Interviewer: Our target is the SH3 domain-binding glutamic acid-rich-like protein from snakes, and the starting binder is an antibody Fv, a heavy and a light variable domain.
Target sequence: MVIKVFVATSSGSTAIKKKQQEVVGFLEANKIDFKEMDIACDEDNRKWMRENVPGEKKPQNGIPLPPQIFNEEQYCGDFDSFFCAKEENYIYSFLGLAPPPGSMV
Starting binder, heavy then light chain: VH: QVQLQQSGPELVRPGVSVKISCKGSGYKFKLYIMHWVKQSHAESLEWIGVIYTNNGKTNYNQKFKDKATMTVDISSSTAYLELARLTSEDSAIYYCARQIAPTSPFDYWGQGTLVTVSS VL: DIVMTQTPKFLLVSAGDKVTITCKASQSIRRRLTWYQQKPGQSPKLLIYYASKRHTGVPDRFTGSGYGTDFTFTISTVQAEDLAVYFCQQLAALPLTFGGGTKVEIK

The predicted pose of the binder on its target:
Amino acid sequence: MVIKVFVATSSGSTAIKKKQQEVVGFLEANKIDFKEMDIACDEDNRKWMRENVPGEKKPQNGIPLPPQIFNEEQYCGDFDSFFCAKEENYIYSFLGLAPPPGSMV
Amino acid sequence: QVQLQQSGPELVRPGVSVKISCKGSGYKFKLYIMHWVKQSHAESLEWIGVIYTNNGKTNYNQKFKDKATMTVDISSSTAYLELARLTSEDSAIYYCARQIAPTSPFDYWGQGTLVTVSS
Amino acid sequence: DIVMTQTPKFLLVSAGDKVTITCKASQSIRRRLTWYQQKPGQSPKLLIYYASKRHTGVPDRFTGSGYGTDFTFTISTVQAEDLAVYFCQQLAALPLTFGGGTKVEIK
């Protein structure tokens, strides 16, 4: 199973860049396999993300804000959901992954 | 307007099987997760299991592993619950319920399907 | 399995009263607790998730709090349309489990 993190690599927003790095950095630190899916320069990734983020998680007008996190095609959440899962120690459940031995689910 | 429309009530004899349907409309069915819940009486809700609509993978409550079979048909936006070899203990209301993501709550529920197993 | 113990089982109250329902988990579920409302003849309806977050469209009089094993659901000023059975549900571990429900009736 491959985690996909949709990001805007050329975002002008410092807040978005920081959120994206917090997600990517966490996955790297925990040795969780993932792919970055750029939405800034890749129209197919941007279109796919817009079409596959659940409607309840989209802004009224426009594209969902990065980062957006998927396990293959299964939506996991946005930054706020990720932050809650990280702080409450259920990140593996959030990602739809089996936890490592001795980890909290 | 998200809607989960379940098939109508079932009155059956012991030993037969029934298959309940749950049609999702007003949303992209394959992007969401479906659960099934049994309500035996007003104060008894039991989780039967989960089916991931995009790939058909399931996870069952062990209590229902030999009773229930969950499937989906993406082309018709319909989830199914089959209950095998019914007994009076299977008489209940059965709900489908939608989940946005694996750690999310159940945000929409079907209207319920009453299954009555009579003598 | 995580056992959810919900109290009280029944409340008879007057309109305008404060309703308090508690849910106790047999082991820590942190904040992974949800509250549902089931009105007579209807299916359950999501009210509160992640222990304290109101679902879209849920009135302010409905609140939730708690962490770990002890959770509280409150209706600050109960109204006639709040006649229902209320359920908690834990989403921390499979199998997912519900509390036994609390029937709230209005005088």
Where do they meet?

Designer: I number residues sequentially along each chain, with H: and L: marking the binder's chains. All of this is computed, not measured: a structure prediction model scores the interface of each version, and comparing those scores gives each effect.

The heavy chain covers most of the site. In its first loop, H:K28 hydrogen-bonds to the backbone of target E51, H:L31 packs against target N52, and H:Y32 reaches target P54, G55 and E56. In its third loop, H:R98 forms a salt bridge with target E56, H:I100 packs on target P54 and E56, and H:A101, H:P102 and H:T103 cover target Q74, Y75, C76, Y90 and S93. On the light chain, L:R31 pairs with target E88, while L:R32 and L:Y50 lie against target Y90. So the surface mixes acidic side chains with greasy and aromatic patches.

Interviewer: The first step is at the tip of the first heavy loop. Would H:L31->H make the binder better?

Designer: Probably not; it is predicted to be far worse, so the parent stays as it is. H:L31 packs on target N52. With histidine, the model no longer settles on a placement, so there is no new contact to read. A plausible reason is that the more polar ring gives up leucine's greasy packing.

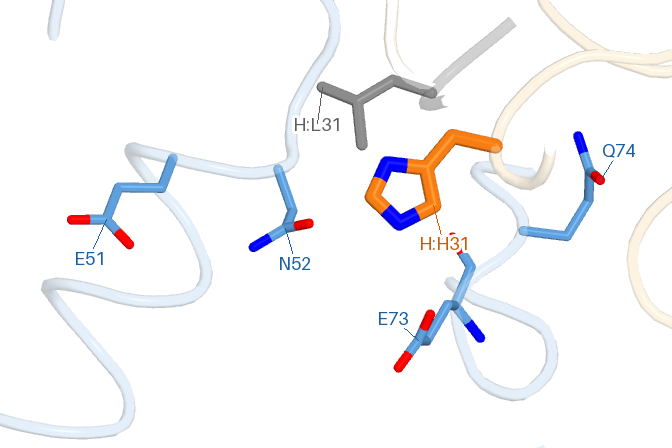
H:L31->H beside target E51, N52, E73 and Q74, with the old side chain in gray, the new one in orange and the target in blue. Dashes in these pictures mark polar contacts in a single prediction; the discussion ignores those that don't recur across predictions.

Interviewer: Next, the third light loop. Pick the right word for the L:L94->E variant's binding: stronger or weaker?

Designer: Neither; the prediction is about equal, and the parent is kept. L:L94 has no steady contact with the target, and neither does the glutamate. That probably explains why even a change from greasy to charged matters so little here.

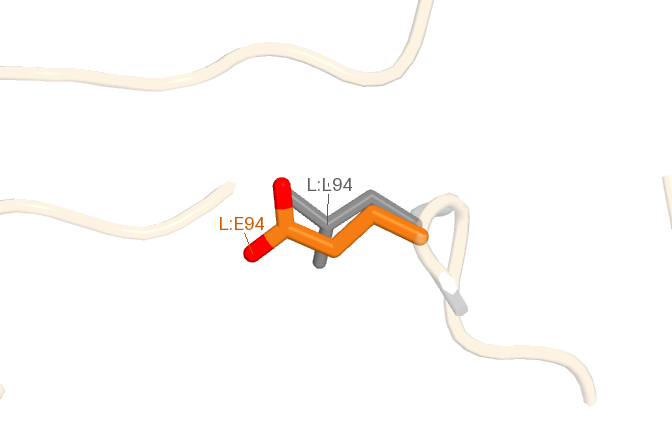
L:L94->E, with no target residue close enough to be drawn.

Interviewer: Back to the third heavy loop. Would you expect H:A101->T to loosen this binder's hold on the target?

Designer: No, the model expects it to tighten, and the substitution joins the parent. Both alanine and threonine pack on target Y75 and C76. Threonine is larger, so it may fill that spot more fully. The gain comes even though L:Y50 loses its hydrogen bond to the backbone of target C84.

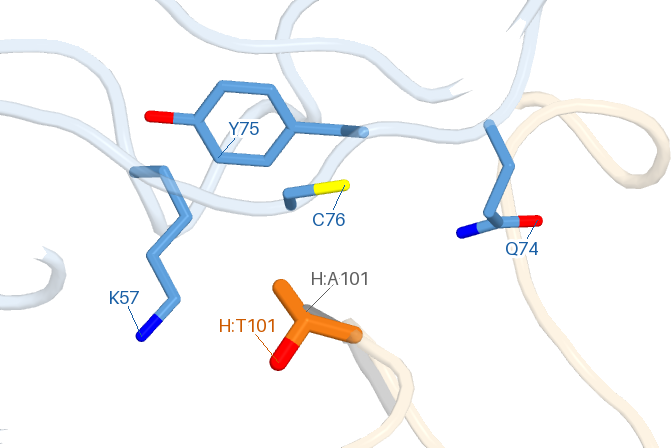
H:A101->T beside target K57, Q74, Y75 and C76.

Interviewer: This step pairs two substitutions in the same loop, H:R98->S and H:T103->S. Would they make the binder better?

Designer: Probably not; together they look far worse in the prediction, and the parent is unchanged. H:R98 holds target E56 by a salt bridge, and H:T103 packs on target Y90, S93 and F94. With both serines in place, neither position has a reliable contact. Losing the positive charge opposite E56 is a likely cost, but the pair can't be split.

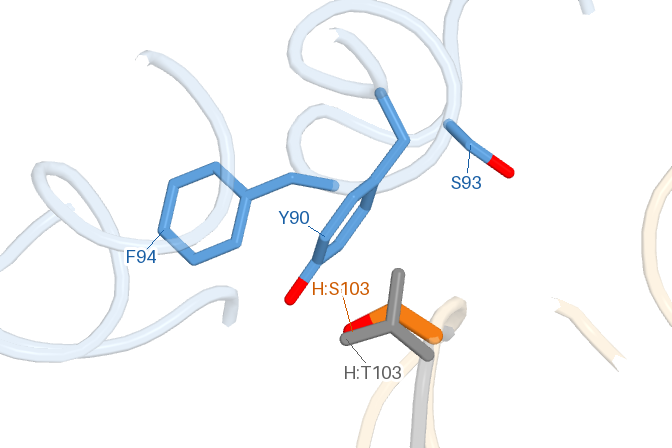
H:T103->S beside target Y90, S93 and F94.

Interviewer: Another pair, one on each chain: H:L31->I and L:R30->G. Stronger or weaker binding?

Designer: Stronger, by prediction, and both are carried forward. H:L31 touches only target N52, whereas isoleucine packs on N52 and P54. L:R30 gives up its packing on target E88 and its hydrogen bond to that residue's backbone, and the glycine makes no steady contact. H:T103 also loses F94. The wider greasy contact at H:31 may help, but this step alone can't say which substitution earns the gain.

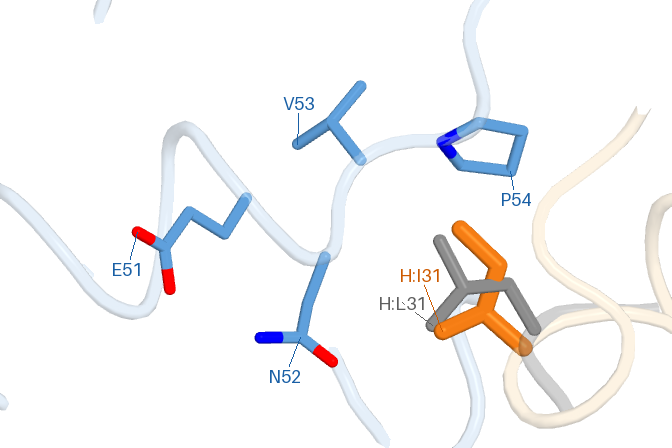
H:L31->I beside target E51, N52, V53 and P54.

Interviewer: Two positions along sits H:I33. Would you expect H:I33->P to loosen the hold?

Designer: Yes, the prediction loosens badly, and the parent stays. The contacts don't explain it: isoleucine and proline both pack on target Q74. There are even gains elsewhere, with H:P102 reaching target G96 and L:Y50 hydrogen-bonding to target E88. Proline stiffens the backbone, which might carry a cost that the contacts don't show.

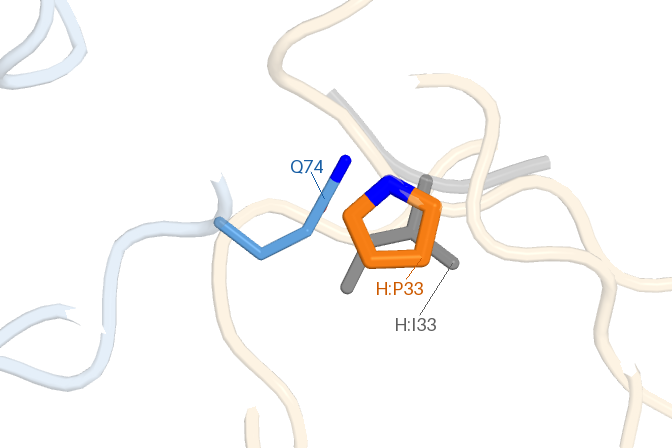
H:I33->P beside target Q74.

Interviewer: Now a step that spans the second heavy loop and the first light loop: H:N54->L with L:R31->S. Does the binder improve?

Designer: Probably not; the pair is predicted to be far worse and is dropped. H:N54 packs on target E73 and hydrogen-bonds to target Q74; leucine packs on both but can't make that bond. L:R31 has a salt bridge with target E88, which serine replaces with a hydrogen bond. Both changes trade away polar or charged pairing, a likely cost, though their shares can't be separated.

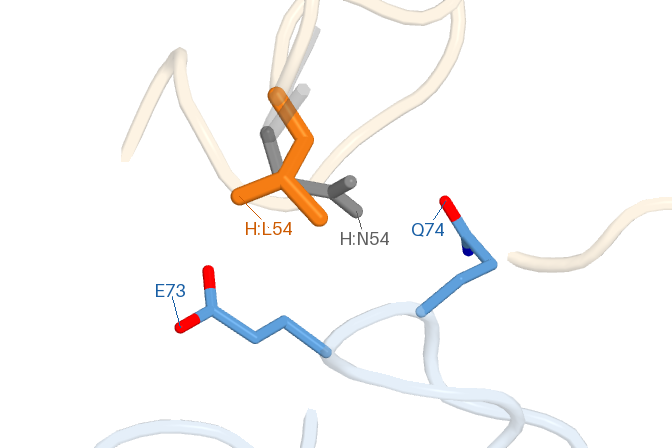
H:N54->L beside target E73 and Q74.

Interviewer: Pick the right word for the H:I100->D variant's binding: stronger or weaker?

Designer: Weaker, and by a wide margin in the prediction, so the parent stands. H:I100 packs on target P54, E56 and K57. With aspartate the model finds no dependable arrangement. Swapping a greasy side chain for an acid next to target E56 probably hurts, despite K57 being nearby.

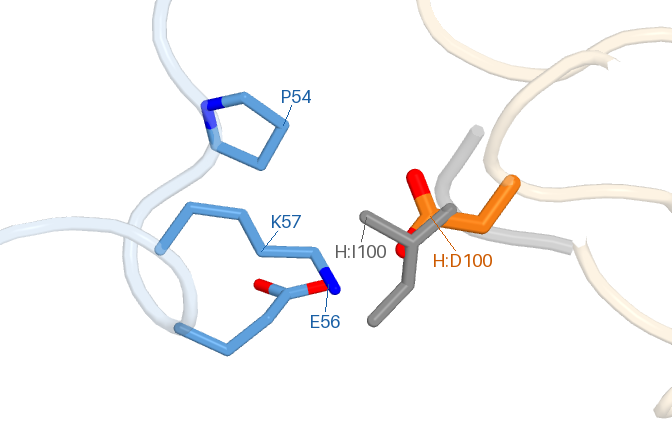
H:I100->D beside target P54, E56 and K57.

Interviewer: Suppose two basic residues change together, H:K28->D and H:R98->H. Would you expect that to loosen the hold?

Designer: Yes, the modelled hold is far looser, and the parent is kept. H:K28 hydrogen-bonds to the backbone of target E51, and H:R98 pairs with target E56. Neither replacement has a trustworthy contact. Placing an acid near E51 and weakening the positive charge near E56 both run against this acidic surface, but the step doesn't rank the two.

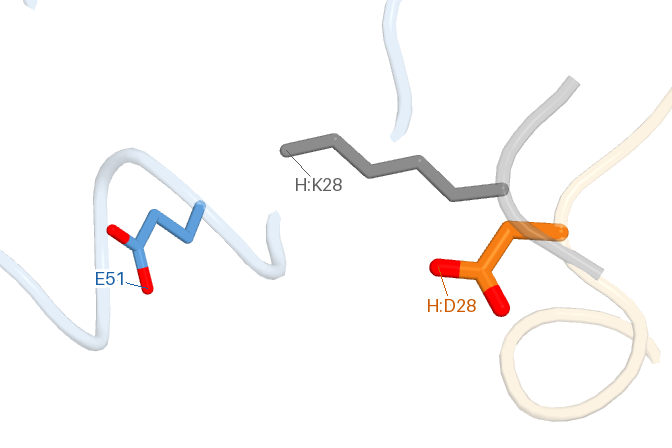
H:K28->D beside target E51.

Interviewer: Still in the third heavy loop, would H:P102->Y make the binder better?

Designer: Probably, yes; the prediction improves, and tyrosine enters the parent. H:P102 packs only on target Q74. The tyrosine packs on target N71, Q74, C76, L95 and G96, and L:R32 gains a hydrogen bond to target S93. H:Y52 loses its packing on Q74. The likely reason is size: a large aromatic ring covers much more surface than proline.

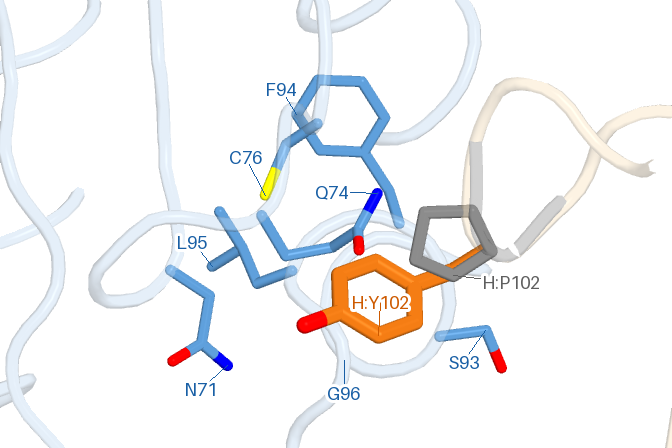
H:P102->Y beside target N71, Q74, C76, S93, F94, L95 and G96.

Interviewer: With that tyrosine in the parent, take H:I100->D again. Stronger or weaker?

Designer: Weaker, again by a lot in the prediction, and the parent doesn't change. This time the aspartate has a readable contact, a salt bridge with target K57, but the binder shifts its placement and the isoleucine's packing on P54, E56 and K57 is gone. One new charge pair seemingly doesn't repay that loss.

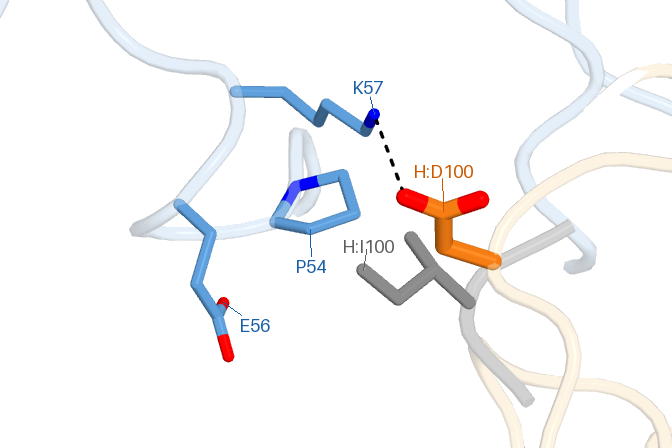
H:I100->D in the tyrosine-bearing parent, beside target P54, E56 and K57.

Interviewer: Here is a gentler substitution, H:R98->K, which keeps the positive charge. Would you expect it to loosen the hold?

Designer: Yes, it is predicted to loosen, though less drastically than the steps that collapse, and arginine stays. Both side chains form a salt bridge with target E56, so the listed contacts don't explain the drop. It suggests that positive charge alone doesn't make lysine an equal substitute.

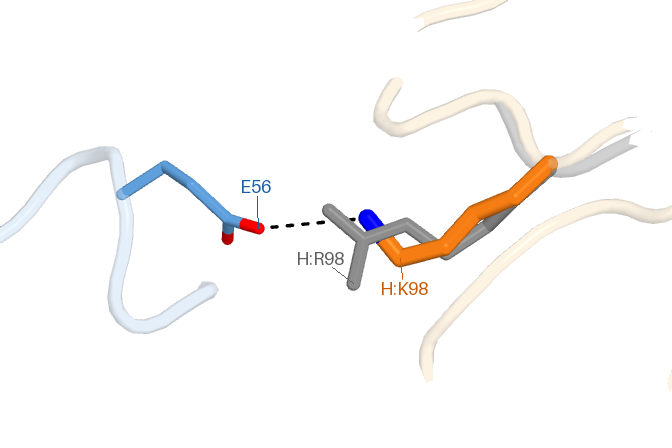
H:R98->K beside target E56.

Interviewer: Back in the first heavy loop, would H:I31->N and H:I33->R together make a better binder?

Designer: Probably not; the pair looks far worse in the prediction, and the parent holds. H:I31 packs on target N52 and P54, and H:I33 on target Q74. After the change, neither position has a contact that can be trusted. Replacing two greasy side chains with polar and charged ones probably costs packing, but the blame can't be divided.

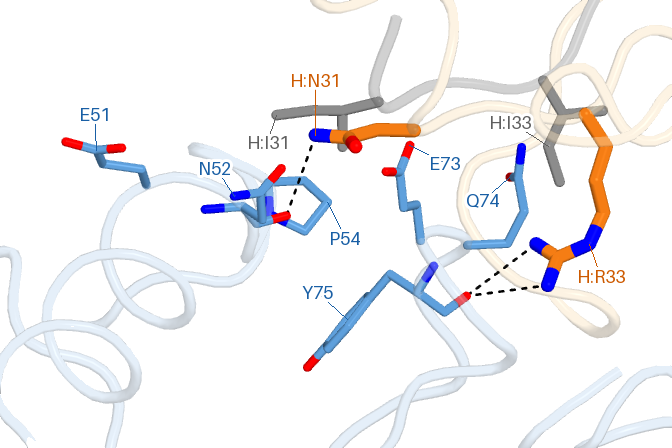
H:I31->N and H:I33->R beside target E51, N52, P54, E73, Q74 and Y75.

Interviewer: Between those two sits H:Y32. Pick the right word for the H:Y32->Q variant's binding: stronger or weaker?

Designer: Weaker, according to the prediction, so tyrosine remains. H:Y32 packs on target P54 and E56 and hydrogen-bonds to E56 and to the backbone of G55. Glutamine makes only faint contact with P54 and Q74. H:K30 gains a salt bridge with target E73, and the backbone of H:I100 gains a hydrogen bond to Q74, but H:I31 loses P54, H:N54 loses its bond to Q74 and L:R32 loses its bond to S93. Glutamine has no aromatic ring, which likely explains much of the lost packing.

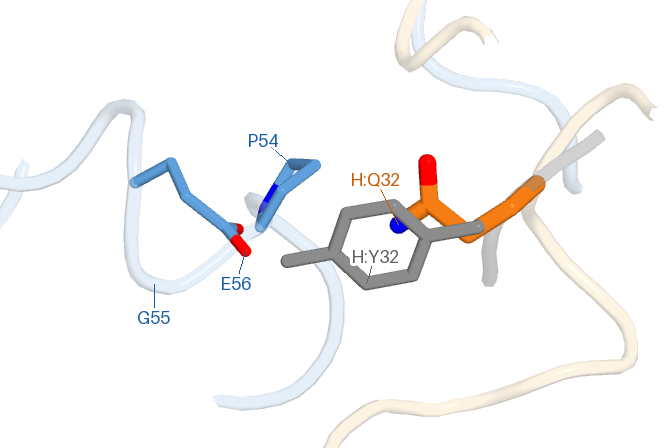
H:Y32->Q beside target P54, G55 and E56.

Interviewer: Would you expect H:T103->Y to loosen this binder's hold on the target?

Designer: No, the predicted hold is about unchanged, and the parent keeps threonine. H:T103 packs on target Y90 and S93. Tyrosine packs on Y90 and F94 and hydrogen-bonds to the backbone of C76, but no longer packs on S93. The new contacts may simply offset what is lost.

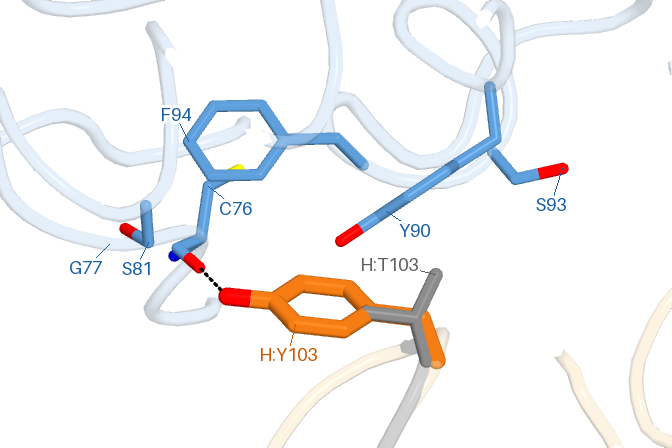
H:T103->Y beside target C76, G77, S81, Y90, S93 and F94.

Interviewer: And H:I31->L together with H:T101->N: would they make the binder better?

Designer: Probably not; the prediction is worse, and the parent stays. Leucine keeps target N52 but loses P54. Asparagine still packs on target Y75 and C76 and adds a hydrogen bond to the backbone of C76. The lost packing at H:31 may outweigh that bond, but the two changes come together, so this is tentative.

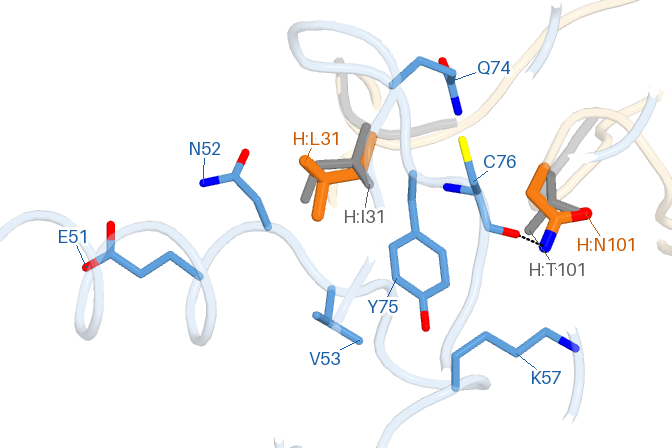
H:I31->L and H:T101->N beside target E51, N52, V53, K57, Q74, Y75 and C76.

Interviewer: So which design comes out best?

Designer: The parent carrying H:L31->I, H:A101->T, H:P102->Y and L:R30->G. It is predicted to be far better than the start, though whether it really binds is unknown.
Final binder, heavy then light chain: VH: QVQLQQSGPELVRPGVSVKISCKGSGYKFKIYIMHWVKQSHAESLEWIGVIYTNNGKTNYNQKFKDKATMTVDISSSTAYLELARLTSEDSAIYYCARQITYTSPFDYWGQGTLVTVSS VL: DIVMTQTPKFLLVSAGDKVTITCKASQSIGRRLTWYQQKPGQSPKLLIYYASKRHTGVPDRFTGSGYGTDFTFTISTVQAEDLAVYFCQQLAALPLTFGGGTKVEIK

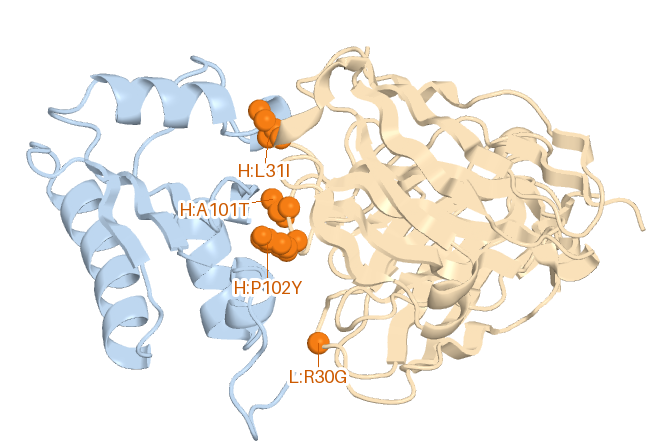
The whole final complex, with the target in pale blue, the binder in pale orange and the side chains that differ from the start as orange spheres.

Interviewer: What does this target want from a binder?

Designer: The predictions favor a heavy chain that matches charge at the edges and packs tightly between. Opposite target E56, they favor arginine at H:98; lysine is worse even with its salt bridge intact. Basic residues at H:28, near E51, and L:31, near E88, also fit the acidic surface, though those two are only tested alongside other changes.

For packing, they favor isoleucine at H:100, where aspartate fails in two parents, and tyrosine at H:32. At H:31 they favor a greasy side chain: histidine fails there, and isoleucine appears to suit it better than leucine, though that comparison always comes with a second change. H:33 is best left as isoleucine. A large aromatic at H:102 is favored for its reach across N71, Q74, C76, L95 and G96, and threonine at H:101 over alanine.

Some positions are forgiving. H:103 accepts threonine or tyrosine about equally, and L:94 tolerates even a charge because it touches nothing. L:R30 can go to glycine, at least alongside isoleucine at H:31.

What to avoid is acid near E51 or E56, polar replacements in the greasy part of the first heavy loop, and proline at H:33. And a new contact is no guarantee: the salt bridge from aspartate at H:100 to K57 doesn't rescue the predicted binding.